# Designing a minibinder for a CREG-like beta-barrel protein

The target is a CREG-like beta-barrel domain-containing protein from Zetaproteobacteria.

Target sequence: MSEAWTKDIQLLLSQTKVAFLSTQGTLGPESSMAPFAIFEGKALLHLSQLAKHSKNIQQTPNIGLVVCTPETKGTSPLALPRISFTGRIEKVSPTNLVKAKSCYLAAIPDALLLFDFTDFTLYQLCINEVYWVGGFGSARKVPIETWLELSKTHRS

Starting binder: GLGPYVLTVRQLRAIAQALEMAFGEEEEFAELIRQAFDIVNAARPGDDDGDLSRRVLAIVERAQAMNEEYARASRENIEILDRQNAAQ

The two are predicted to dock like this:
């Protein structure tokens, strides 16, 4: 049986290409933005090693990540569906890099030239916890098994 | 200084995007980032890629003077893109 909220998560992920990161800086938590893709239940991020969030994750690789429905005219911000993740970020291993890069570029084709840049690194967020907020009292912790299942079915 | 590279508008935009990704949260780079995007966003078919390249790369050189880490990465990235153009 497919739960309605799992389809709502899949819809959100199909509509959005931007994630907002929470990373730990020296003076406290910091927020930033990056494009993302989903690969084998992990969030892929292609980040410049010179950027502050990359320096932050090298010191403290436990991060948060949130994806929100794009705002549209006339929609209450309180009603925007969103999904948040916590986990540990790491470089994509050489063994997986070809597949992960292909997956990322299918989602974010504009990043093609940046993969040739020496300061850009492909990271994967190994997700520990998933939280869904649908905007109408549907908030819940998503079991990891359910996340892995729903993340496999609709990618592009 | 950077060499006499001639890059396409798409390659120059990738450089501006890389500068923004690296330093978009740093106030001292905000003006340089804006200038780089102004050049690439105003480009038209028929514009001289050599002139566009000189103007964007001058901005990169100013950013390099401000940051040694970026200088190494930027030079390597530009050399990669130049080899790609030469291979065509």
């Amino acid at each position: 049986m497919s739960e309605a909220w799992t389809k709502d998560i899949q819809l959100l992920l199909s509509q959005t290409k931007v994630a907002f990161l929470s990373t730990q800086g020296t003076l406290g938590p910091e927020s930033s933005m990056a494009p993302f893709a989903i690969f084998e239940g992990k969030a892929l991020l292609h980040l410049s090693q010179l950027a502050k969030h990359s320096k932050n994750i090298q010191q403290t690789p436990n991060i948060g990540l949130v994806v929100c429905t794009p705002e549209t005219k006339g929609t209450s911000p309180l009603a925007l569906p969103r999904i948040s993740f916590t986990g540990r970020i790491e470089k994509v291993s050489p063994t997986n890099l070809v597949k992960a890069k292909s997956c990322y570029l299918a989602a974010i084709p504009d990043a093609l030239l940046l993969f040739d840049f020496t300061d850009f690194t492909l990271y994967q967020l190994c997700i520990n916890e998933v939280y869904w907020v649908g905007g109408f009292g549907s908030a819940r912790k998503v079991p990891i098994e359910t996340w892995l299942e729903l993340s496999k079915t609709h990618r592009s | 200084g950077l060499g006499p590279y001639v890059l396409t508008v798409r390659q120059l935009r990738a450089i501006a995007q890389a500068l923004e990704m690296a330093f978009g949260e740093e106030e001292e780079f905000a003006e340089l980032i804006r200038q780089a995007f102004d050049i690439v966003n105003a480009a038209r078919p028929g514009d001289d890629d050599g002139d566009l390249s000189r103007r964007v790369l001058a901005i990169v050189e100013r950013a390099q003077a401000m940051n040694e880490e970026y200088a190494r990465a930027s030079r390597e990235n530009i050399e990669i893109l130049d080899r790609q153009n030469a291979a065509q």

All structures and effects described here come from computation, not from experiment.

## Round 1: Glu25 to Lys and Asn77 to Ser

What follows from swapping these binder residues, one in a loop and one in helix 4?

Prediction: The variant is predicted to bind much more weakly, with no reliable placement. Glu25 only grazes the target, whereas Asn77 rests on target Phe117 and hydrogen-bonds to Asp119 and the Thr118 backbone. Serine may be too short for this, though either swap could be responsible.

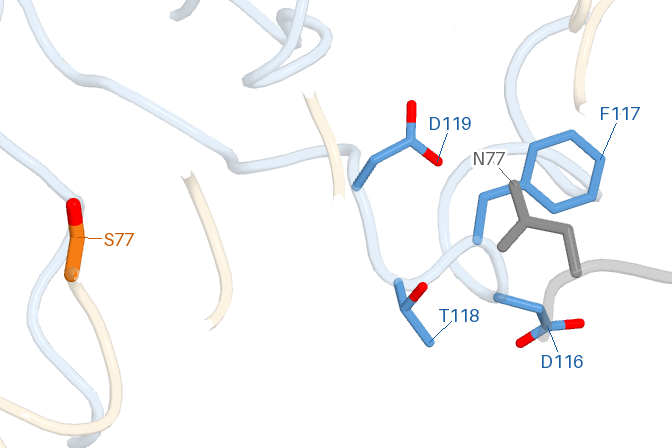
Asn77 to Ser, overlaid on the baseline pose, with the old side chain gray, the new one orange and target residues Asp116 to Asp119 blue. Only one of the repeated predictions is pictured each time, with dashes for its possible hydrogen bonds; the text goes by what most predictions agree on, which may be fewer bonds.

## Round 2: Glu69 to Tyr

How does an aromatic ring fare here in helix 4?

Prediction: Far weaker binding is expected, and the pose becomes uncertain. Glu69 lies against target Leu50 and forms a salt bridge with Lys55. Neutral tyrosine cannot supply that charge pairing, which probably matters.

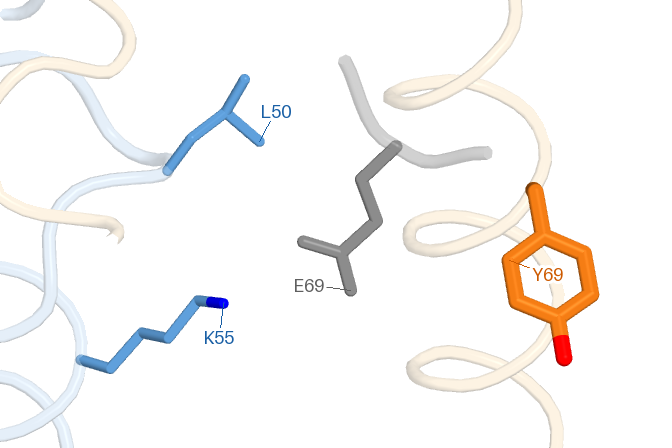
Glu69 to Tyr, overlaid on the baseline pose, with target Leu50 and Lys55.

## Round 3: Ile80 to Leu

What does exchanging isomers in helix 4 do?

Prediction: The binder is modelled to bind much more weakly and finds no dependable pose. Ile80 packs against target Asp116. Leucine branches farther from the backbone and may fit differently, but the contacts do not explain so large a loss.

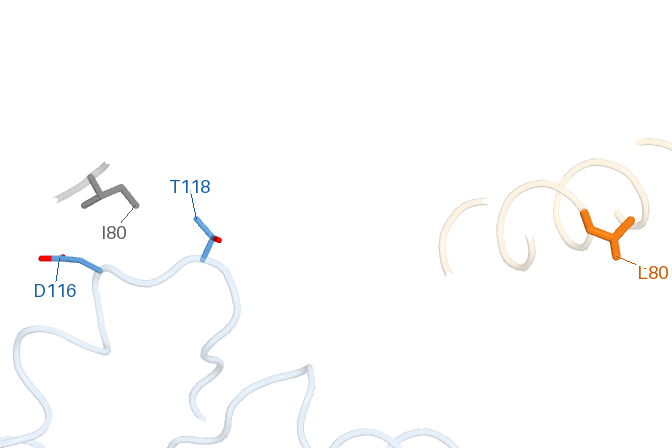
Ile80 to Leu, overlaid on the baseline pose, with target Asp116 and Thr118.

## Round 4: Gln84 to Asn

What happens when this amide near the end of helix 4 is shortened?

Prediction: It is predicted to bind more weakly, without a trustworthy pose. Gln84 hydrogen-bonds to target Asp116, and asparagine, one carbon shorter, may struggle to reach it.

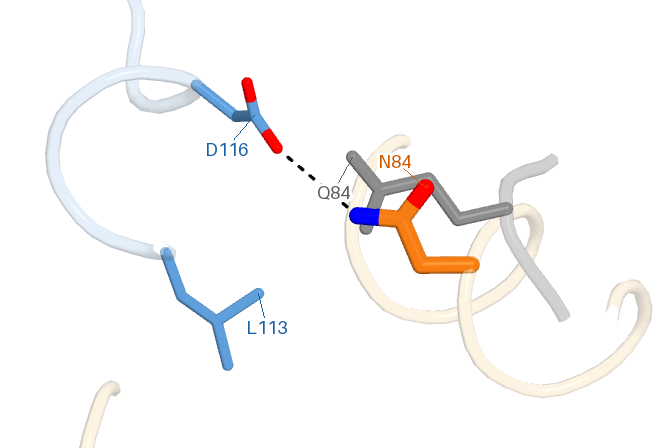
Gln84 to Asn, with target Leu113 and Asp116.

## Round 5: Phe23 to Tyr and Leu81 to Met

How do conservative swaps in helices 1 and 4 combine?

Prediction: Computed binding is far weaker, and placement is unreliable. Phe23 brushes target Leu50, while Leu81 packs against Phe117. An added hydroxyl or a more flexible chain could disturb these nonpolar contacts, but the effects cannot be separated.

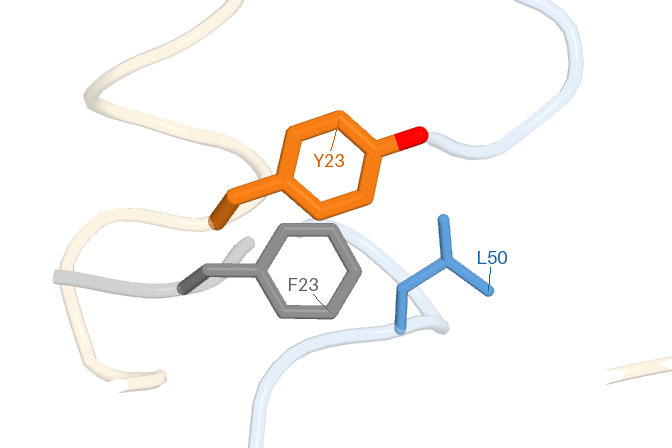
Phe23 to Tyr, overlaid on the baseline pose, with target Leu50.

## Round 6: Ala22 to Leu

What comes of a larger side chain here in helix 1?

Prediction: This variant is expected to bind much more weakly, with no settled pose. Ala22 lightly touches target Ser48, Leu50 and Ala51, where there may be little room beyond a methyl group.

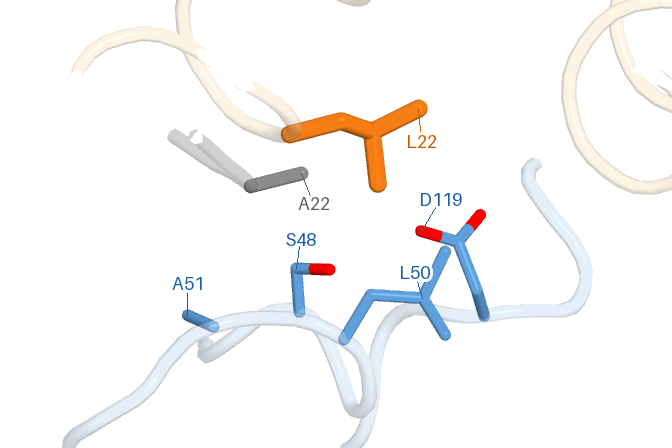
Ala22 to Leu, with target Ser48, Leu50, Ala51 and Asp119.

## Round 7: Ala14 to Met

What comes of a larger side chain earlier in that helix?

Prediction: The design is predicted to bind much more tightly and becomes the baseline. Ala14 contacts only target Leu113, while methionine also reaches Leu114 and Phe117, plausibly burying more of this hydrophobic patch. Binder Met21 now packs against target Leu114 too, and binder Phe23 against Leu50.

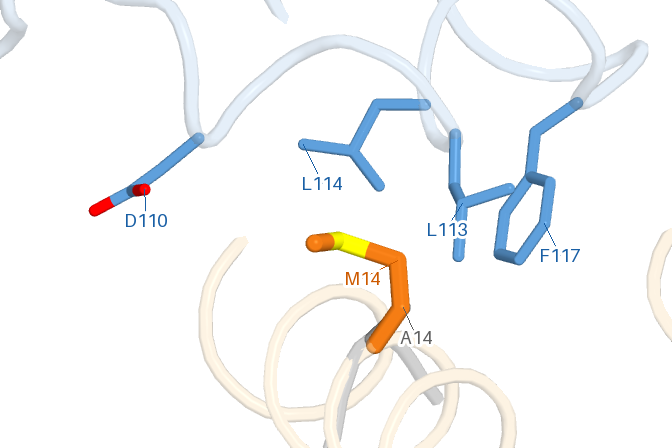
Ala14 to Met, with target Asp110, Leu113, Leu114 and Phe117.

## Round 8: Arg10 to Glu

How does a charge reversal in helix 1 play out?

Prediction: Much weaker binding is expected, and the pose is left in doubt. Arg10 lies against target Leu113. Glutamate is shorter and may be repelled by the acidic residues on that target helix.

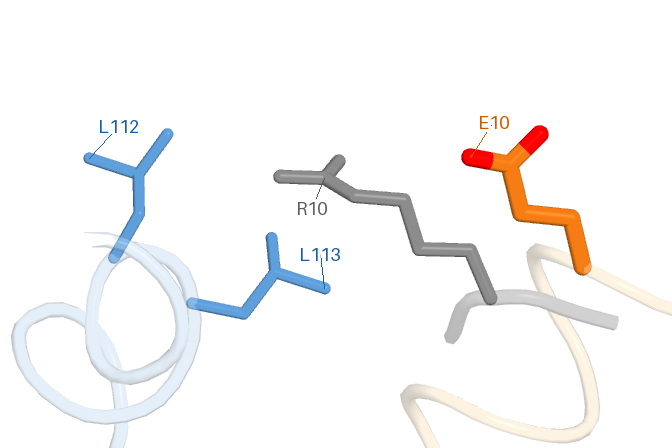
Arg10 to Glu, overlaid on the baseline pose, with target Leu112 and Leu113.

## Round 9: Arg10 to Lys and Gln84 to Asn

What if position 10 stays positive while position 84 is shortened?

Prediction: The pair is modelled to bind far more weakly. Lys10 makes no lasting contact, and Asn84 merely skims target Leu113 and Asp116, losing the hydrogen bond. Binder Ala22, which packs against target Leu50 in this baseline, loses that contact. Asn84 is already unfavorable in round 4, so lysine's share is unclear.

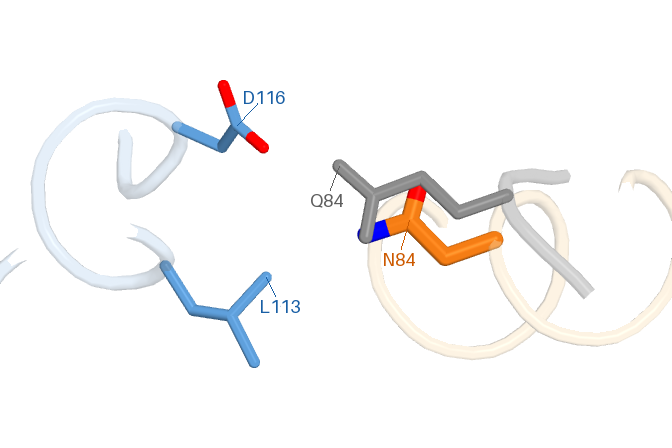
Gln84 to Asn, with target Leu113 and Asp116.

## Round 10: Ala22 to Phe

How does a ring compare with alanine here?

Prediction: The variant is predicted to bind much more weakly and has no convincing placement. As with leucine, the added bulk probably crowds the spot where alanine meets target Leu50.

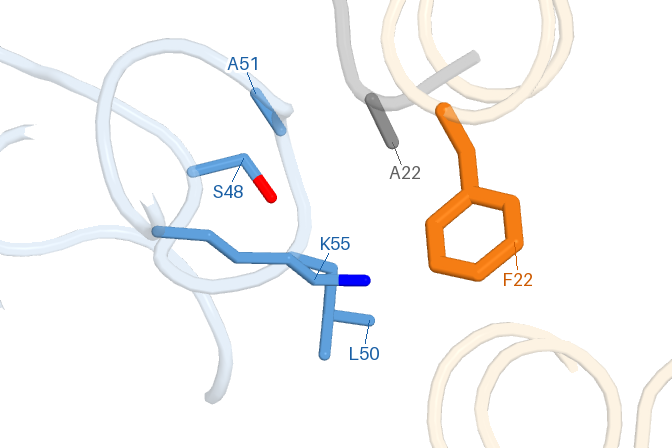
Ala22 to Phe, with target Ser48, Leu50, Ala51 and Lys55.

## Round 11: Ala73 to Ser and Glu76 to Val

What happens when helix 4 gains a hydroxyl and loses a charge?

Prediction: Modelled binding is far weaker, with an uncertain pose. Ala73 sits against target Asp119, and Glu76 packs against Thr118 and hydrogen-bonds to it. Valine's side chain cannot form that bond, and both newcomers favor helices less, so either may contribute.

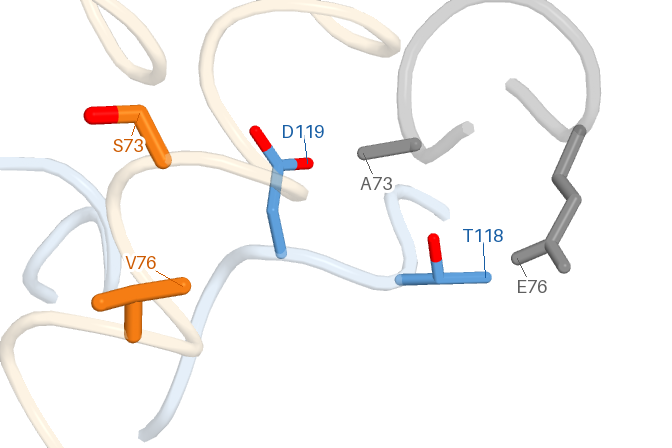
Ala73 to Ser and Glu76 to Val, overlaid on the baseline pose, with target Thr118 and Asp119.

## Round 12: Met14 to Ala and Gln84 to Met

What if methionine leaves helix 1 and appears in helix 4?

Prediction: This design is predicted to bind more tightly, and both swaps enter the baseline. Met84 packs against target Asp116, replacing glutamine's hydrogen bond. Ala14 keeps only target Leu113, while binder Arg10 and Met21 lose their contacts with Leu113 and Leu114, respectively.

With Ala14 restored, only Met84 differs from the start, so it accounts for the gain over that design. Its long, neutral chain may fit better than an amide, although the contacts alone do not explain the advantage.

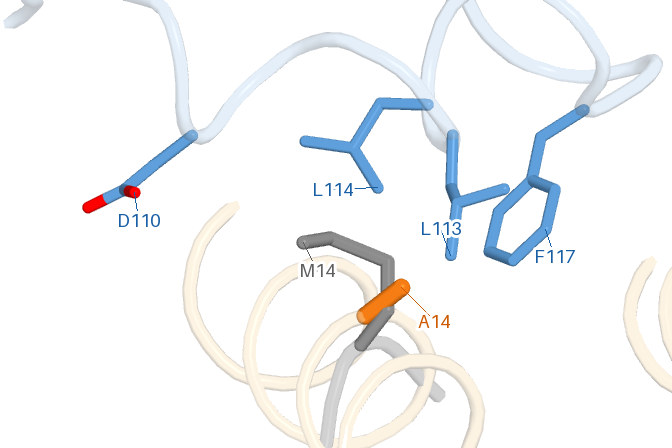
Met14 to Ala, with target Asp110, Leu113, Leu114 and Phe117.

## Round 13: Phe23 to Ala and Met84 to Asp

What results from removing a ring and adding an acid?

Prediction: The variant is expected to bind much more weakly. Ala23 loses the ring's contact with target Leu50, and Asp84 brings negative charge close to target Asp116. Both plausibly hurt, despite binder Ala14 and Ile15 gaining contact with target Phe117.

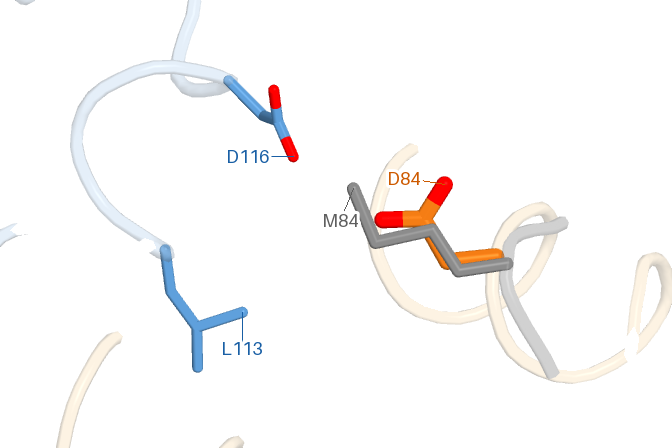
Met84 to Asp, with target Leu113 and Asp116.

## Round 14: Thr8 to Pro and Glu68 to Pro

How do prolines in a loop and in helix 4 affect things?

Prediction: Computed binding is about unchanged, and the baseline stays. Neither position holds a steady target contact before or after, which may explain the tolerance, even though proline often disrupts helices.

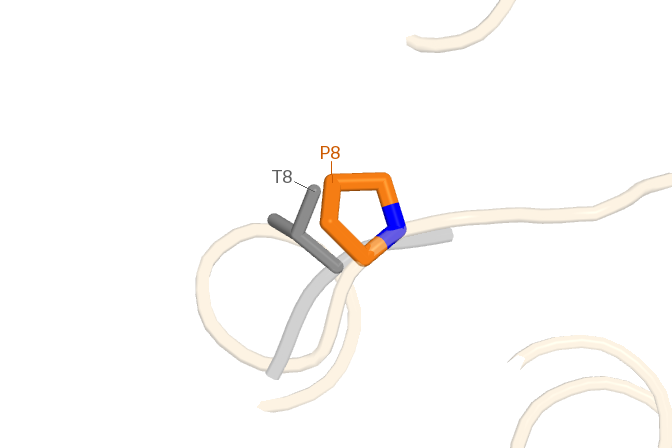
Thr8 to Pro, with no target residue near enough to draw.

## Round 15: Asn77 to Met

What does methionine do at this helix 4 position?

Prediction: It is predicted to bind more weakly. Met77 still packs against target Phe117 but gives up asparagine's hydrogen bonds to Thr118, including its backbone, and Asp119. Those bonds probably matter more than the contact binder Ala14 gains with target Phe117.

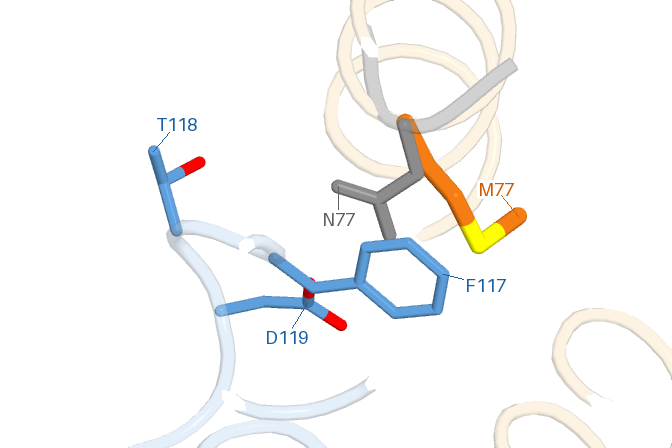
Asn77 to Met, with target Phe117, Thr118 and Asp119.

## Round 16: Phe23 to His and Glu69 to Ala

How do a more polar ring and a trimmed side chain work together?

Prediction: Far weaker binding is expected. His23 no longer holds target Leu50, and Ala69 only brushes it and cannot pair with Lys55. Binder Ala14 again gains target Phe117. The lost salt bridge echoes round 2, but neither swap is isolated.

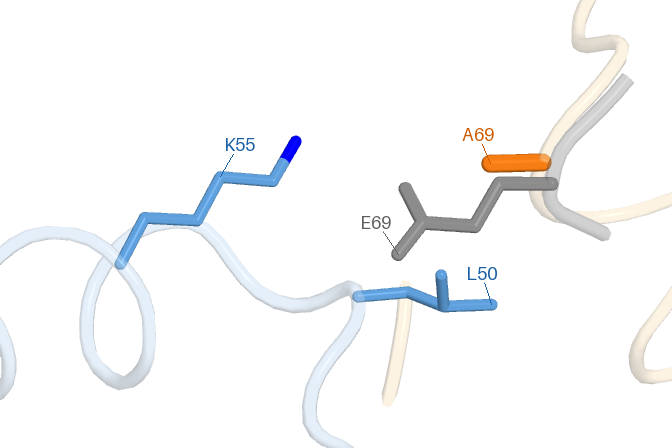
Glu69 to Ala, with target Leu50 and Lys55.

## The overall best design

The round 12 design carries only Gln84 to Met relative to the start. It is predicted to bind much more tightly, with a confidently modelled interface.

Final binder: GLGPYVLTVRQLRAIAQALEMAFGEEEEFAELIRQAFDIVNAARPGDDDGDLSRRVLAIVERAQAMNEEYARASRENIEILDRMNAAQ

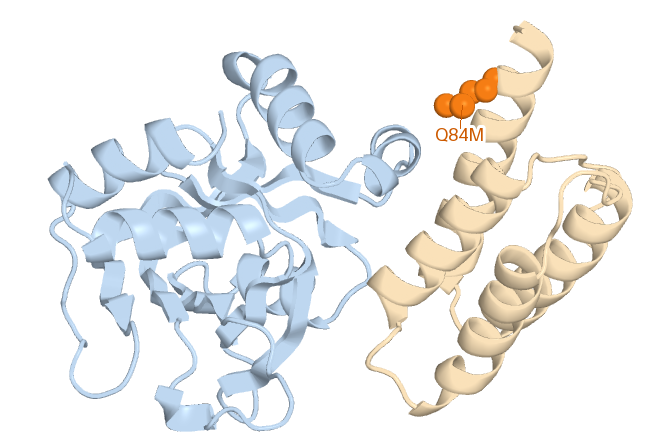
The final complex, with the target pale blue, the binder pale orange and the changed side chain, Met84, as orange spheres.

## What this target wants

The predictions favor hydrophobic packing from helix 1, with binder Ala14, Ala18 and Met21 covering target Leu113, Phe117 and Phe120. Methionine at position 14 also helps, though it is untested alongside Met84. Target Leu50 is met by a small Ala22, by Phe23, and by Glu69 and Tyr70 from helix 4. Phe23 appears worth keeping, although it is never swapped alone.

Along helix 4, the predictions favor well-placed polar groups: Glu69 for target Lys55, Glu76 for Thr118, and Asn77 for Thr118 and Asp119. Nonpolar side chains complete the interface, with binder Ala73 on target Asp119, Leu81 on Phe117, and Ile80 and a long, neutral Met84 on Asp116.

They disfavor bulk at binder position 22, leucine at 80, glutamate at 10, short polar or acidic side chains at 84, and losing the charge at 69 or the hydrogen bonds at 77.